User: The target is a PadR family transcriptional regulator from Halobacteria.

Target sequence: MFELTGFQRDLLYVIASLDRPSGQAVKELFEEDVGEVNHGRLYPNLDTLVNRSLVSKGQLDRRTNYYEITEEGLELLRERRAWENRMVEFLD

Starting antibody Fv: VH: QVQLVQSEAEVKKPGSSVKVSCKASGGTFDHYVTSWVRQAPGQGLEWMGGIYTNNGETNYAQKFQGRVTITADKSTSTAYMELSSLRSEDTAVYYCARHFKLKRRWSDVRFSYWGQGTLVTVSS VL: DIQMTQSPSSLSASVGDRVTITCRASQSIGSYLNWYQQKPGKAPKLLIYAASSLQSGVPSRFSGSGSGTDFTLTISSLQPEDFATYYCQQYYIYPFTFGQGTKVEIK

Structure prediction before any mutation:
């Protein structure tokens, strides 16, 4: 199912690409390719990914959480890529 | 905004060493490889080496192996490049630059962030 | 080490011209190639990564193409701010070598 917003899907890709990133690290890599994102948009959407079991959340230290893509999250990304390849195969 | 701020220009005598600093501000320090690239006056860019700041792993260009030491201090978000046994041909602007270290072996290695450069002049 | 050879070493062009710069690797590097722009007294600025991907904030008149050993940077319509030196860089294997540069000058 492709119920995520584009922003949420982009966050999921960024989280998958890093080794247990903090929210700030996710923000920094996201902003490199896509554009500025503020804390008020970032963290509620990270929470949505956690609540949907696509991302797990843990603690790096007392003030800092880390995020990690789950097996469910990886499967969602695999399905999305397969769908994209079928829809725009001509871009190959 | 993430910025890389380097130490001030230096004038050194042949045979001495120089240590250039590169401080990351406005962002995180881990998840990056910090590299050092130099440019002699009127010349091109030359990659010297880099450090993965998370675990301290280094890679050096063979040309500089044995003369260059790259280190990082996580507590101050600062990388350092020390070049020893200086000669006149080491006169150059020394840049730090960094790219994200992704999980995969074939990381996206693009130097999106550069320091302002540090001129090192080696003269008698 | 992988040698990166740029051509031409310099060129003169007018505003509005189409400019093409080539870069050749001494062995196949897949698509692991970046293009940078550098103005005097400034740090290099990334334009293109992965041979053909446009860096965020870079004008669409810049494009990259090629794979393997032969790569091209194209400026479709040269602007006054594009007079600079351009470098390719491979990142397939350490050390991440640069081409010698191509200076684009005003005619």
């Amino acid at each position: 199912m492709f119920e995520l917003t584009g922003f949420q899907r982009d966050l999921l890709y960024v989280i998958a690409s890093l080794d247990r990133p903090s929210g700030q690290a996710v923000k920094e890599l996201f902003e490199e390719d896509v554009g500025e994102v503020n804390h008020g948009r970032l963290y509620p959407n990270l929470d949505t990914l956690v609540n949907r079991s696509l991302v797990s959340k843990g603690q790096l230290d007392r003030r800092t959480n880390y995020y990690e893509i789950t097996e469910e999250g990886l499967e969602l990304l695999r399905e999305r890529r397969a769908w994209e390849n079928r829809m725009v195969e001509f871009l190959d | 905004q993430v910025q890389l701020v380097q130490s001030e220009a230096e004038v050194k005598k042949p045979g001495s060493s120089v240590k250039v600093s590169c401080k990351a501000s406005g962002g995180t320090f881990d998840h990056y490889v910090t590299s050092w690239v130099r440019q002699a006056p009127g010349q091109g860019l030359e990659w010297m080496g880099g450090i993965y700041t998370n675990n301290g792993e280094t890679n050096y260009a063979q040309k500089f192996q044995g003369r260059v030491t790259i280190t990082a201090d996580k507590s101050t978000s600062t990388a350092y490049m020390e070049l020893s046994s200086l000669r006149s041909e080491d006169t150059a602007v020394y840049y730090c630059a960094r790219h994200f270290k992704l999980k995969r072996r074939w990381s996206d290695v693009r130097f999106s962030y550069w320091g302002q450069g540090t001129l090192v002049t080696v003269s008698s | 080490d992988i040698q990166m050879t740029q051509s031409p070493s310099s060129l003169s062009a007018s505003v509005g011209d189409r400019v093409t710069i080539t870069c050749r690797a001494s062995q196949s590097i897949g698509s692991y190639l970046n293009w940078y722009q550098q103005k005097p007294g400034k740090a290099p600025k990334l334009l293109i990564y992965a041979a053909s991907s446009l860096q965020s904030g870079v004008p669409s008149r810049f494009s990259g193409s090629g794979s393997g050993t032969d790569f091209t940077l194209t400026i479709s319509s040269l602007q006054p701010e594009d007079f600079a030196t351009y470098y390719c860089q491979q990142y397939y294997i350490y050390p991440f070598t640069f081409g010698q540069g191509t200076k684009v000058e005003i005619k």

Model: All structures and effects on binding discussed here are computed predictions, not measurements.

User: With each chain numbered sequentially, what does VH G26D/G27Q/F100Y/Y113N do?

Model: The starting design has no reliable pose, so the old residues in CDR-H1 and CDR-H3 have no assignable contacts. The variant is predicted to be harmful. Its placement is also uncertain, leaving no structural explanation, and the starting design remains the incumbent.

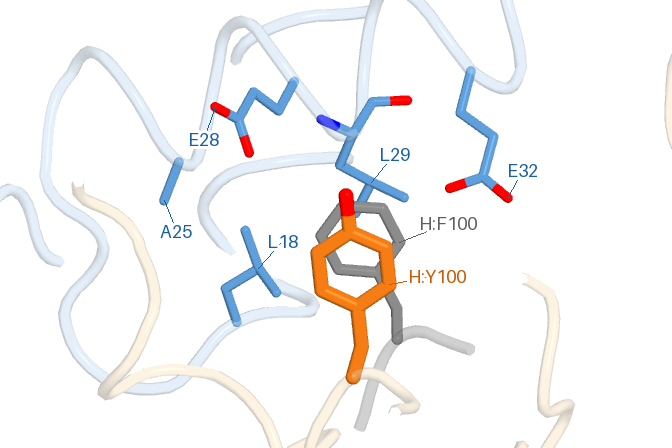
VH F100Y is shown with target Leu18, Ala25, Glu28, Leu29 and Glu32, with the old side chain gray, the new one orange and the target blue. The close-ups each come from a single predicted structure, whose polar contacts are dashed; some don't hold up in repeat predictions, and the text doesn't count them.

User: What about VL S56E, in CDR-L2?

Model: VL Ser56 likewise has no dependable contacts. This substitution is predicted to be helpful and becomes the incumbent. The complex now has a credible pose, with VL Glu56 against target Val34 and Gly35, where a helix ends. Acidic target residues lie nearby, so the longer side chain's reach is a likelier explanation than its charge.

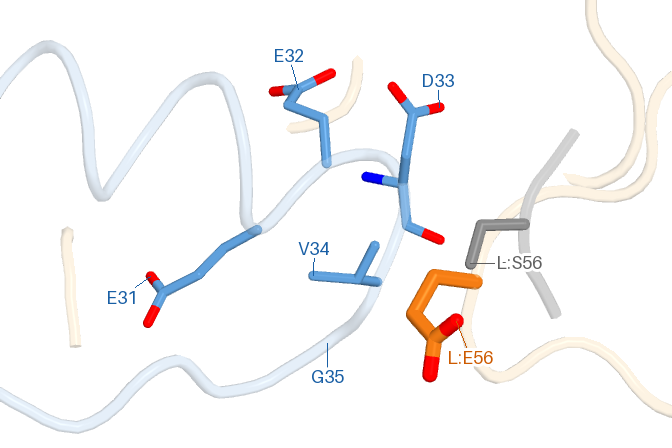
VL S56E is shown beside target residues Glu31 through Gly35.

User: How does VH T28S/L102A/S112I with VL E56S fare?

Model: VH Thr28 rests on target Gln24, Ala25 and Glu28, hydrogen bonding to that glutamate. VH Leu102 lies against target Ser17 and Leu29, VH Ser112 hydrogen bonds to target Glu32, and VL Glu56 meets target Val34 and Gly35. The combination is predicted to be harmful, and the pose becomes uncertain. Trimming several contacting side chains may cost too much packing, but no single substitution can be blamed.

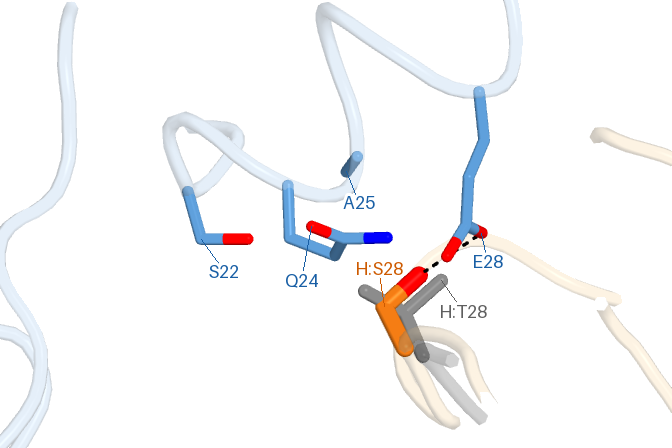
VH T28S is shown with target Ser22, Gln24, Ala25 and Glu28.

User: And VH T28F/Y32N/K103H/Y113K?

Model: VH Thr28 and VH Tyr32 both hydrogen bond to target Glu28. VH Lys103 bonds to the backbone of target Ala16 and Ser17 and leans on Leu18, while VH Tyr113 grazes target Glu32. These changes are predicted to be harmful, and no reliable pose emerges. Phenylalanine lacks a hydroxyl and asparagine lacks tyrosine's reach, so the bonding around target Glu28 may suffer.

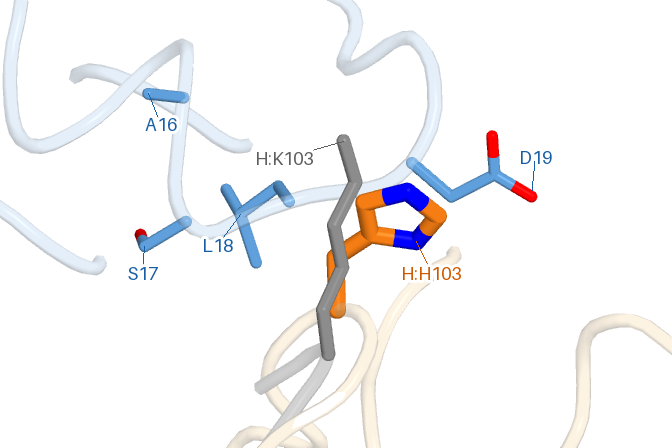
VH K103H is shown beside target Ala16, Ser17, Leu18 and Asp19.

User: What happens with VH R98H alone?

Model: VH Arg98, at the base of CDR-H3, forms a salt bridge with target Glu28. Replacing it is predicted to be very harmful, leaving the placement unresolved. Histidine is shorter and mostly neutral, so it probably serves this acidic helix poorly.

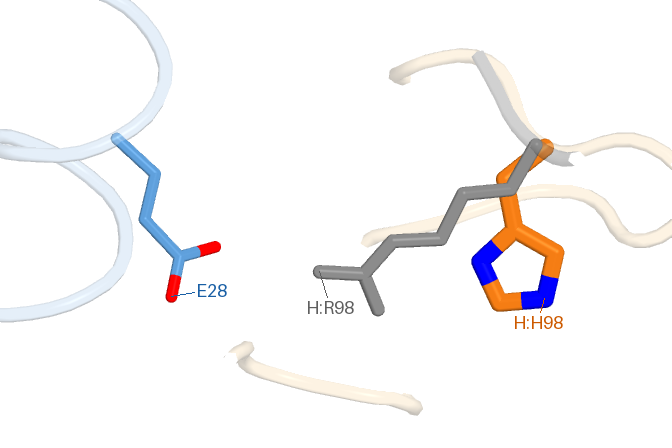
VH R98H is shown with target Glu28.

User: What about VH G26S with VL Q55K?

Model: VH Gly26 only brushes target Gln24, and VL Gln55 just reaches target Glu32. The pair is predicted to be harmless, though no improvement, so the incumbent stays. Neither new residue holds a steady contact. The salt bridge from VH Arg98 to target Glu28 also disappears, which suggests that the arginine's value goes beyond that particular pairing.

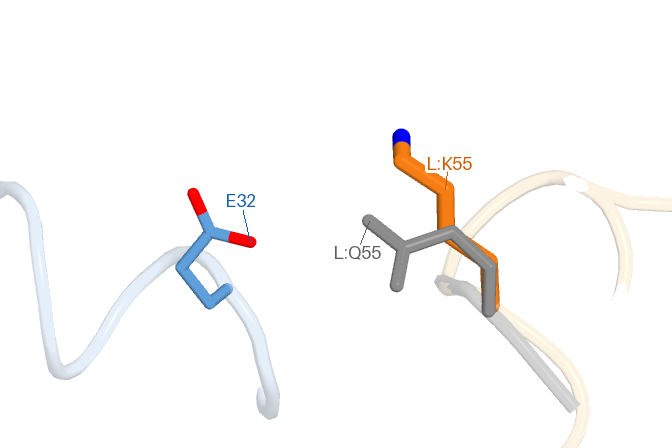
VL Q55K is shown with target Glu32.

User: How does VH R98Q/F100V compare?

Model: VH Arg98 pairs with target Glu28, and VH Phe100 lies across target Leu18, Glu28, Leu29 and Glu32. This variant is predicted to be strongly harmful and has no trustworthy pose. Losing both a positive charge and a broad ring over the target's leucines is a plausible cause, though their shares cannot be separated.

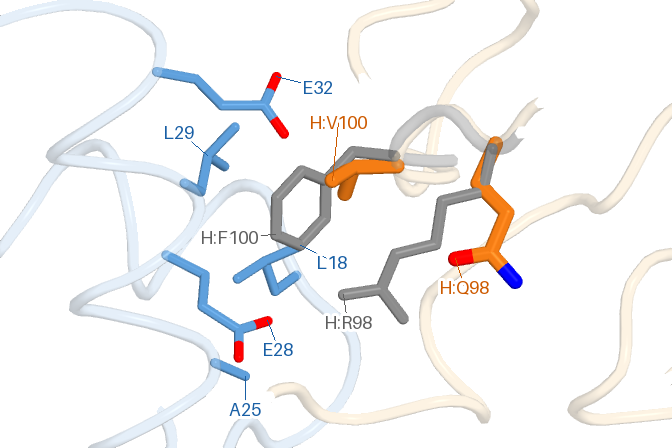
VH R98Q/F100V is shown with target Leu18, Ala25, Glu28, Leu29 and Glu32.

User: What does the framework substitution VL Y49G do?

Model: VL Tyr49 hydrogen bonds to target Asp33. Glycine here is predicted to be harmful, and the pose becomes unreliable. Removing the side chain sacrifices the hydroxyl and probably also the ring's support for neighboring loops.

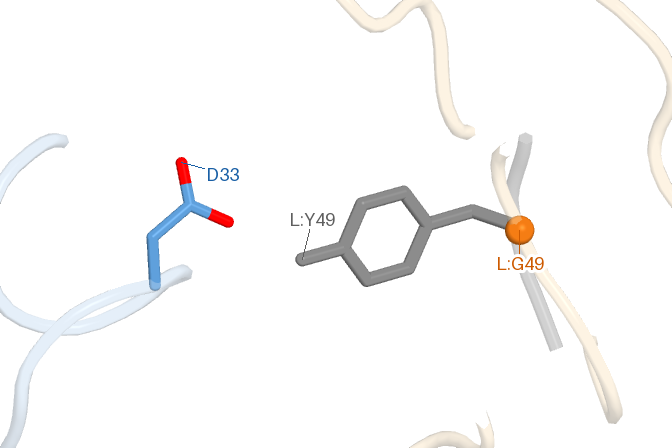
VL Y49G is shown with target Asp33.

User: And VH R98K/F100L?

Model: Again the old residues are the arginine paired with target Glu28 and the phenylalanine covering target Leu18 and Leu29. The exchange is predicted to be very harmful, with no dependable pose. Positive charge and hydrophobicity are both preserved, so shape probably matters: arginine's flat guanidinium group, the aromatic ring, or both.

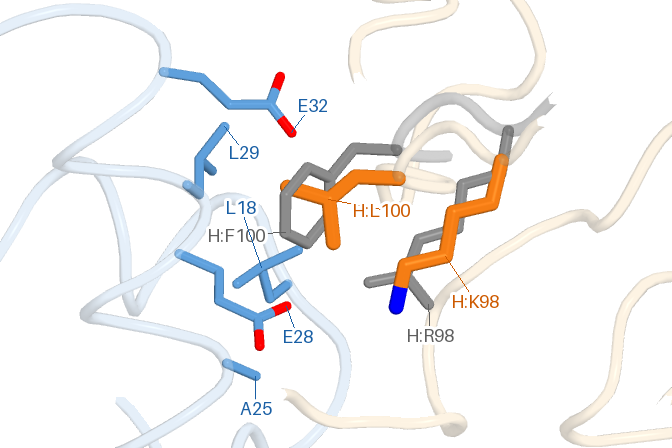
VH R98K/F100L is shown with target Leu18, Ala25, Glu28, Leu29 and Glu32.

User: Does VH Y113F matter?

Model: VH Tyr113 makes only glancing contact with target Glu32. Dropping its hydroxyl is predicted to be harmless, and the incumbent is kept. Phenylalanine grazes the same residue, while VH Val2 loses contact with target Glu28. The hydroxyl apparently contributes little.

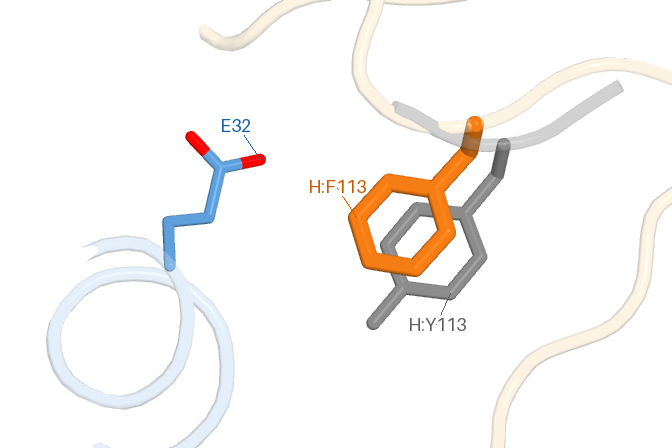
VH Y113F is shown with target Glu32.

User: What about VH S112I by itself?

Model: VH Ser112, in CDR-H3, hydrogen bonds to target Glu32. Isoleucine is predicted to be very helpful, making this the new incumbent. It packs against that glutamate instead, perhaps covering the nonpolar stem more profitably than serine bonds to the tip. The earlier combination containing this substitution evidently masked its benefit.

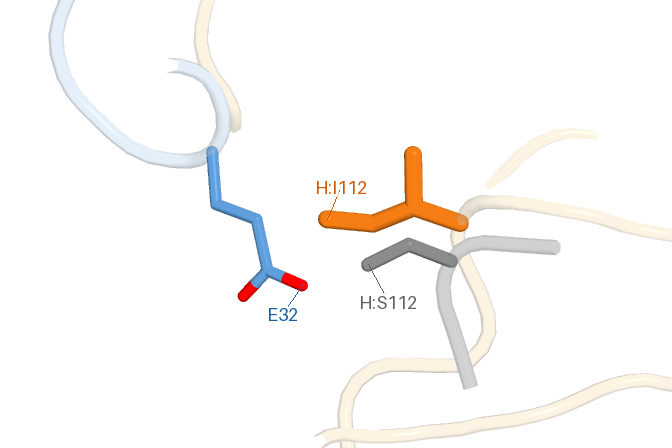
VH S112I is shown with target Glu32.

User: How does VH T28Q/K101I do against that?

Model: VH Thr28 sits on target Gln24 and Ala25 and hydrogen bonds to Glu28, while VH Lys101 skims target Leu18. The pair is predicted to be strongly harmful. VH Ile101 still only skims the leucine, but VH Gln28 moves to target Ser22 and Ala25, giving up the bonds to Glu28.

VH Gly27 gains a backbone bond to that glutamate, VH Val2 loses touch with it, and VH His31 shifts from target Leu18 and Asp19 to Ala25. VH Asp108 also approaches the like-charged target Glu32. A displaced CDR-H1 and this repulsion may explain the result, though neither substitution is isolated.

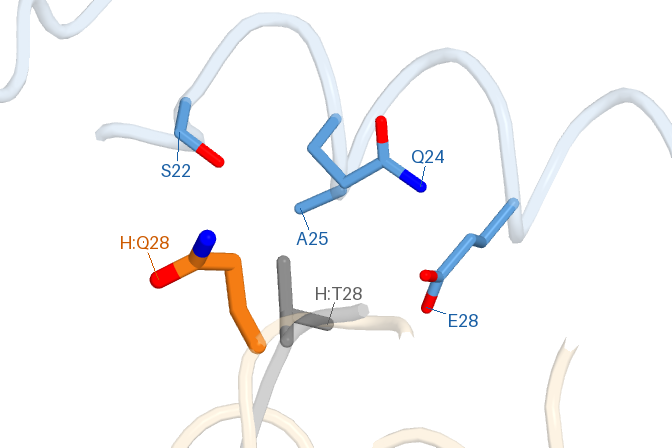
VH T28Q is shown with target Ser22, Gln24, Ala25 and Glu28.

User: What about VH D108G with VL E56S?

Model: VH Asp108 has no stable target contact, whereas VL Glu56 lies along target Asp33, Val34 and Gly35. Together the substitutions are predicted to be harmful. VH Gly108 makes no steady contact either, and VL Ser56 only grazes target Glu32 and Asp33. Lost packing at the helix end fits the earlier gain from glutamate, although glycine might also loosen CDR-H3.

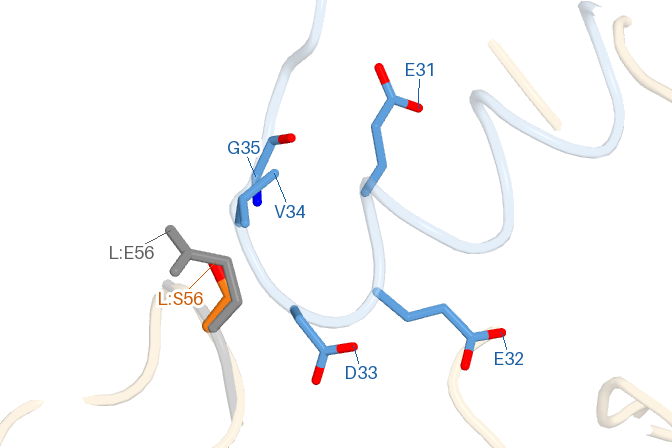
VL E56S is shown beside target residues Glu31 through Gly35.

User: And VH K101Y/R110E/I112P with VL Q55Y?

Model: VH Lys101 brushes target Leu18, and VH Arg110 forms salt bridges with target Glu32 and Asp33. VH Ile112 rests on that same glutamate, whose backbone accepts a hydrogen bond from VL Gln55. This set is predicted to be very harmful, and the pose is no longer credible. Charge reversal beside the target's acids is a likely contributor, and proline may distort the loop.

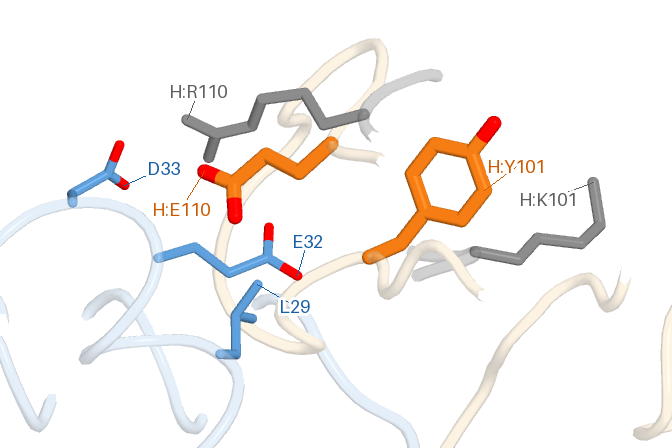
VH K101Y/R110E is overlaid on the incumbent's pose, with target Leu29, Glu32 and Asp33.

User: What does VH H31F do?

Model: VH His31, in CDR-H1, lies against Leu18 and Asp19 in a target loop. Phenylalanine is predicted to be harmful. It settles on target Pro21 and Ala25 instead. A smaller, polar ring may suit this partly charged edge better, but the contacts alone do not settle why.

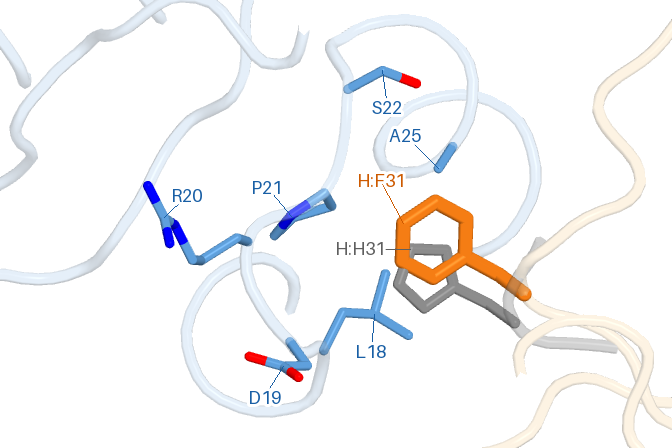
VH H31F is shown with target residues Leu18 through Ser22 and Ala25.

User: How about VH D108N with VL I93T?

Model: Neither VH Asp108 nor VL Ile93, in CDR-L3, touches the target consistently. The variant is predicted to be helpful and takes over as incumbent. VH Asn108 hydrogen bonds to target Glu32, while VL Thr93 has no steady contact. Swapping a negative charge for a hydrogen bond donor plausibly suits this acidic surface, but a contribution from the VL change cannot be excluded.

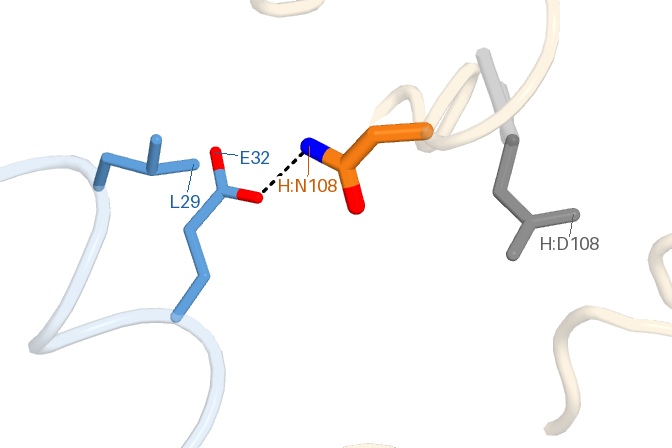
VH D108N is shown with target Leu29 and Glu32.

User: What happens with VH G27T/T28V/F100L and VL Y49L?

Model: VH Gly27 skims target Gln24 and Glu28, VH Thr28 bonds to that glutamate, VH Phe100 covers target Leu18 and Leu29, and VL Tyr49 bonds to target Asp33. The combination is predicted to be severely harmful, with no reliable placement. Valine and leucine cannot replace the hydroxyls that meet the target's acids, and the lost rings may add to the cost.

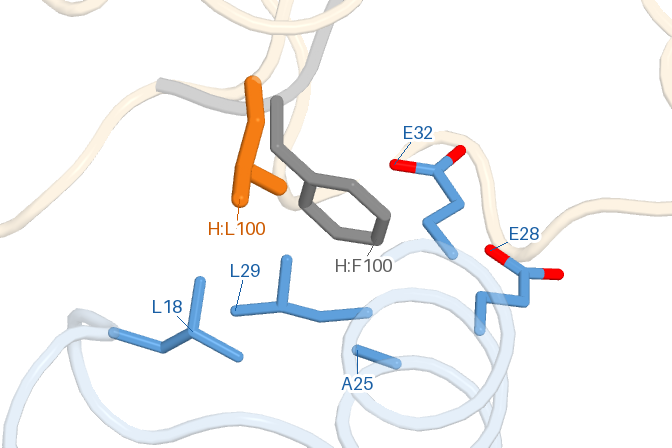
VH F100L is shown with target Leu18, Ala25, Glu28, Leu29 and Glu32.

User: And VH T34I/K101L with VL Y32F/F96L?

Model: VH Lys101 brushes target Leu18, while VH Thr34, VL Tyr32 and VL Phe96 have no steady target contacts. These substitutions are predicted to be helpful and give a new incumbent. The new residues touch the target no more than the old ones. However, VH Arg98 gains a salt bridge to target Glu32, and VH Phe100 trades contact with that residue for target Ala25. The effect may be indirect, through the seating of CDR-H3, and cannot be assigned to one substitution.

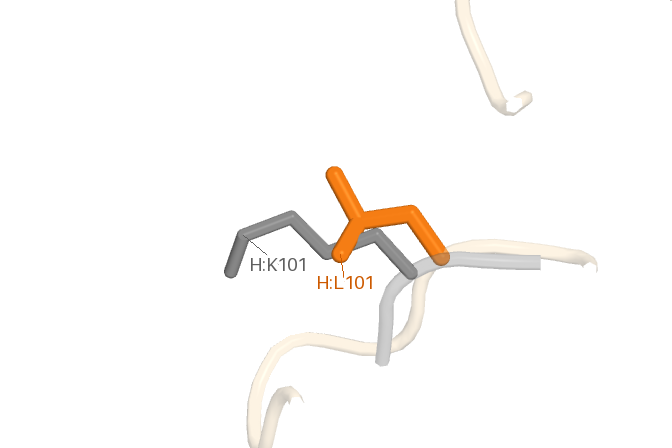
VH K101L is shown with no target residue near enough to be drawn.

User: Which design is best overall?

Model: It is this last incumbent, carrying VH T34I/K101L/D108N/S112I and VL Y32F/S56E/I93T/F96L. It is predicted to bind far better than the start, with a confidently modelled interface.

Final Fv: VH: QVQLVQSEAEVKKPGSSVKVSCKASGGTFDHYVISWVRQAPGQGLEWMGGIYTNNGETNYAQKFQGRVTITADKSTSTAYMELSSLRSEDTAVYYCARHFLLKRRWSNVRFIYWGQGTLVTVSS VL: DIQMTQSPSSLSASVGDRVTITCRASQSIGSFLNWYQQKPGKAPKLLIYAASSLQEGVPSRFSGSGSGTDFTLTISSLQPEDFATYYCQQYYTYPLTFGQGTKVEIK

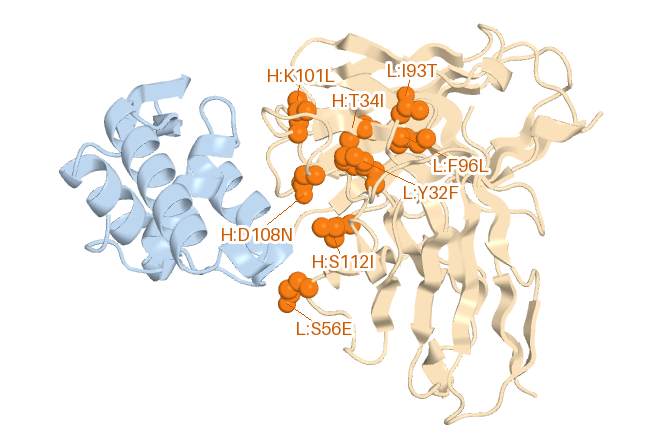
The final complex is shown with the target pale blue, the binder pale orange and side chains that differ from the start as orange spheres.

User: What does this target want from a binder?

Model: The predictions favor positive charges and hydrogen bond donors facing the acidic helix that carries target Glu28, Glu32 and Asp33. Arginines at VH 98 and 110 supply salt bridges, supported by hydrogen bonds from VH Thr28, Tyr32 and Asn108 and VL Tyr49 and Gln55.

They also favor close packing: VH Phe100 and Leu102 over target Leu18 and Leu29, VH Ile112 against target Glu32, and VL Glu56 along the helix end. VH Lys103 holds the backbone of target Ala16 and Ser17. Histidine is preferred to phenylalanine at VH 31, even though it too ends up on target Pro21 and Ala25.

Single substitutions give the firmest support to VH Arg98, Ile112 and His31 and VL Tyr49 and Glu56; the other preferences rest on combined changes and modelled contacts. The predictions argue against replacing VH Arg98, shrinking the contacting aromatic rings, removing hydroxyls that bond to target Glu28 or Asp33, and placing acidic CDR-H3 side chains near target Glu32.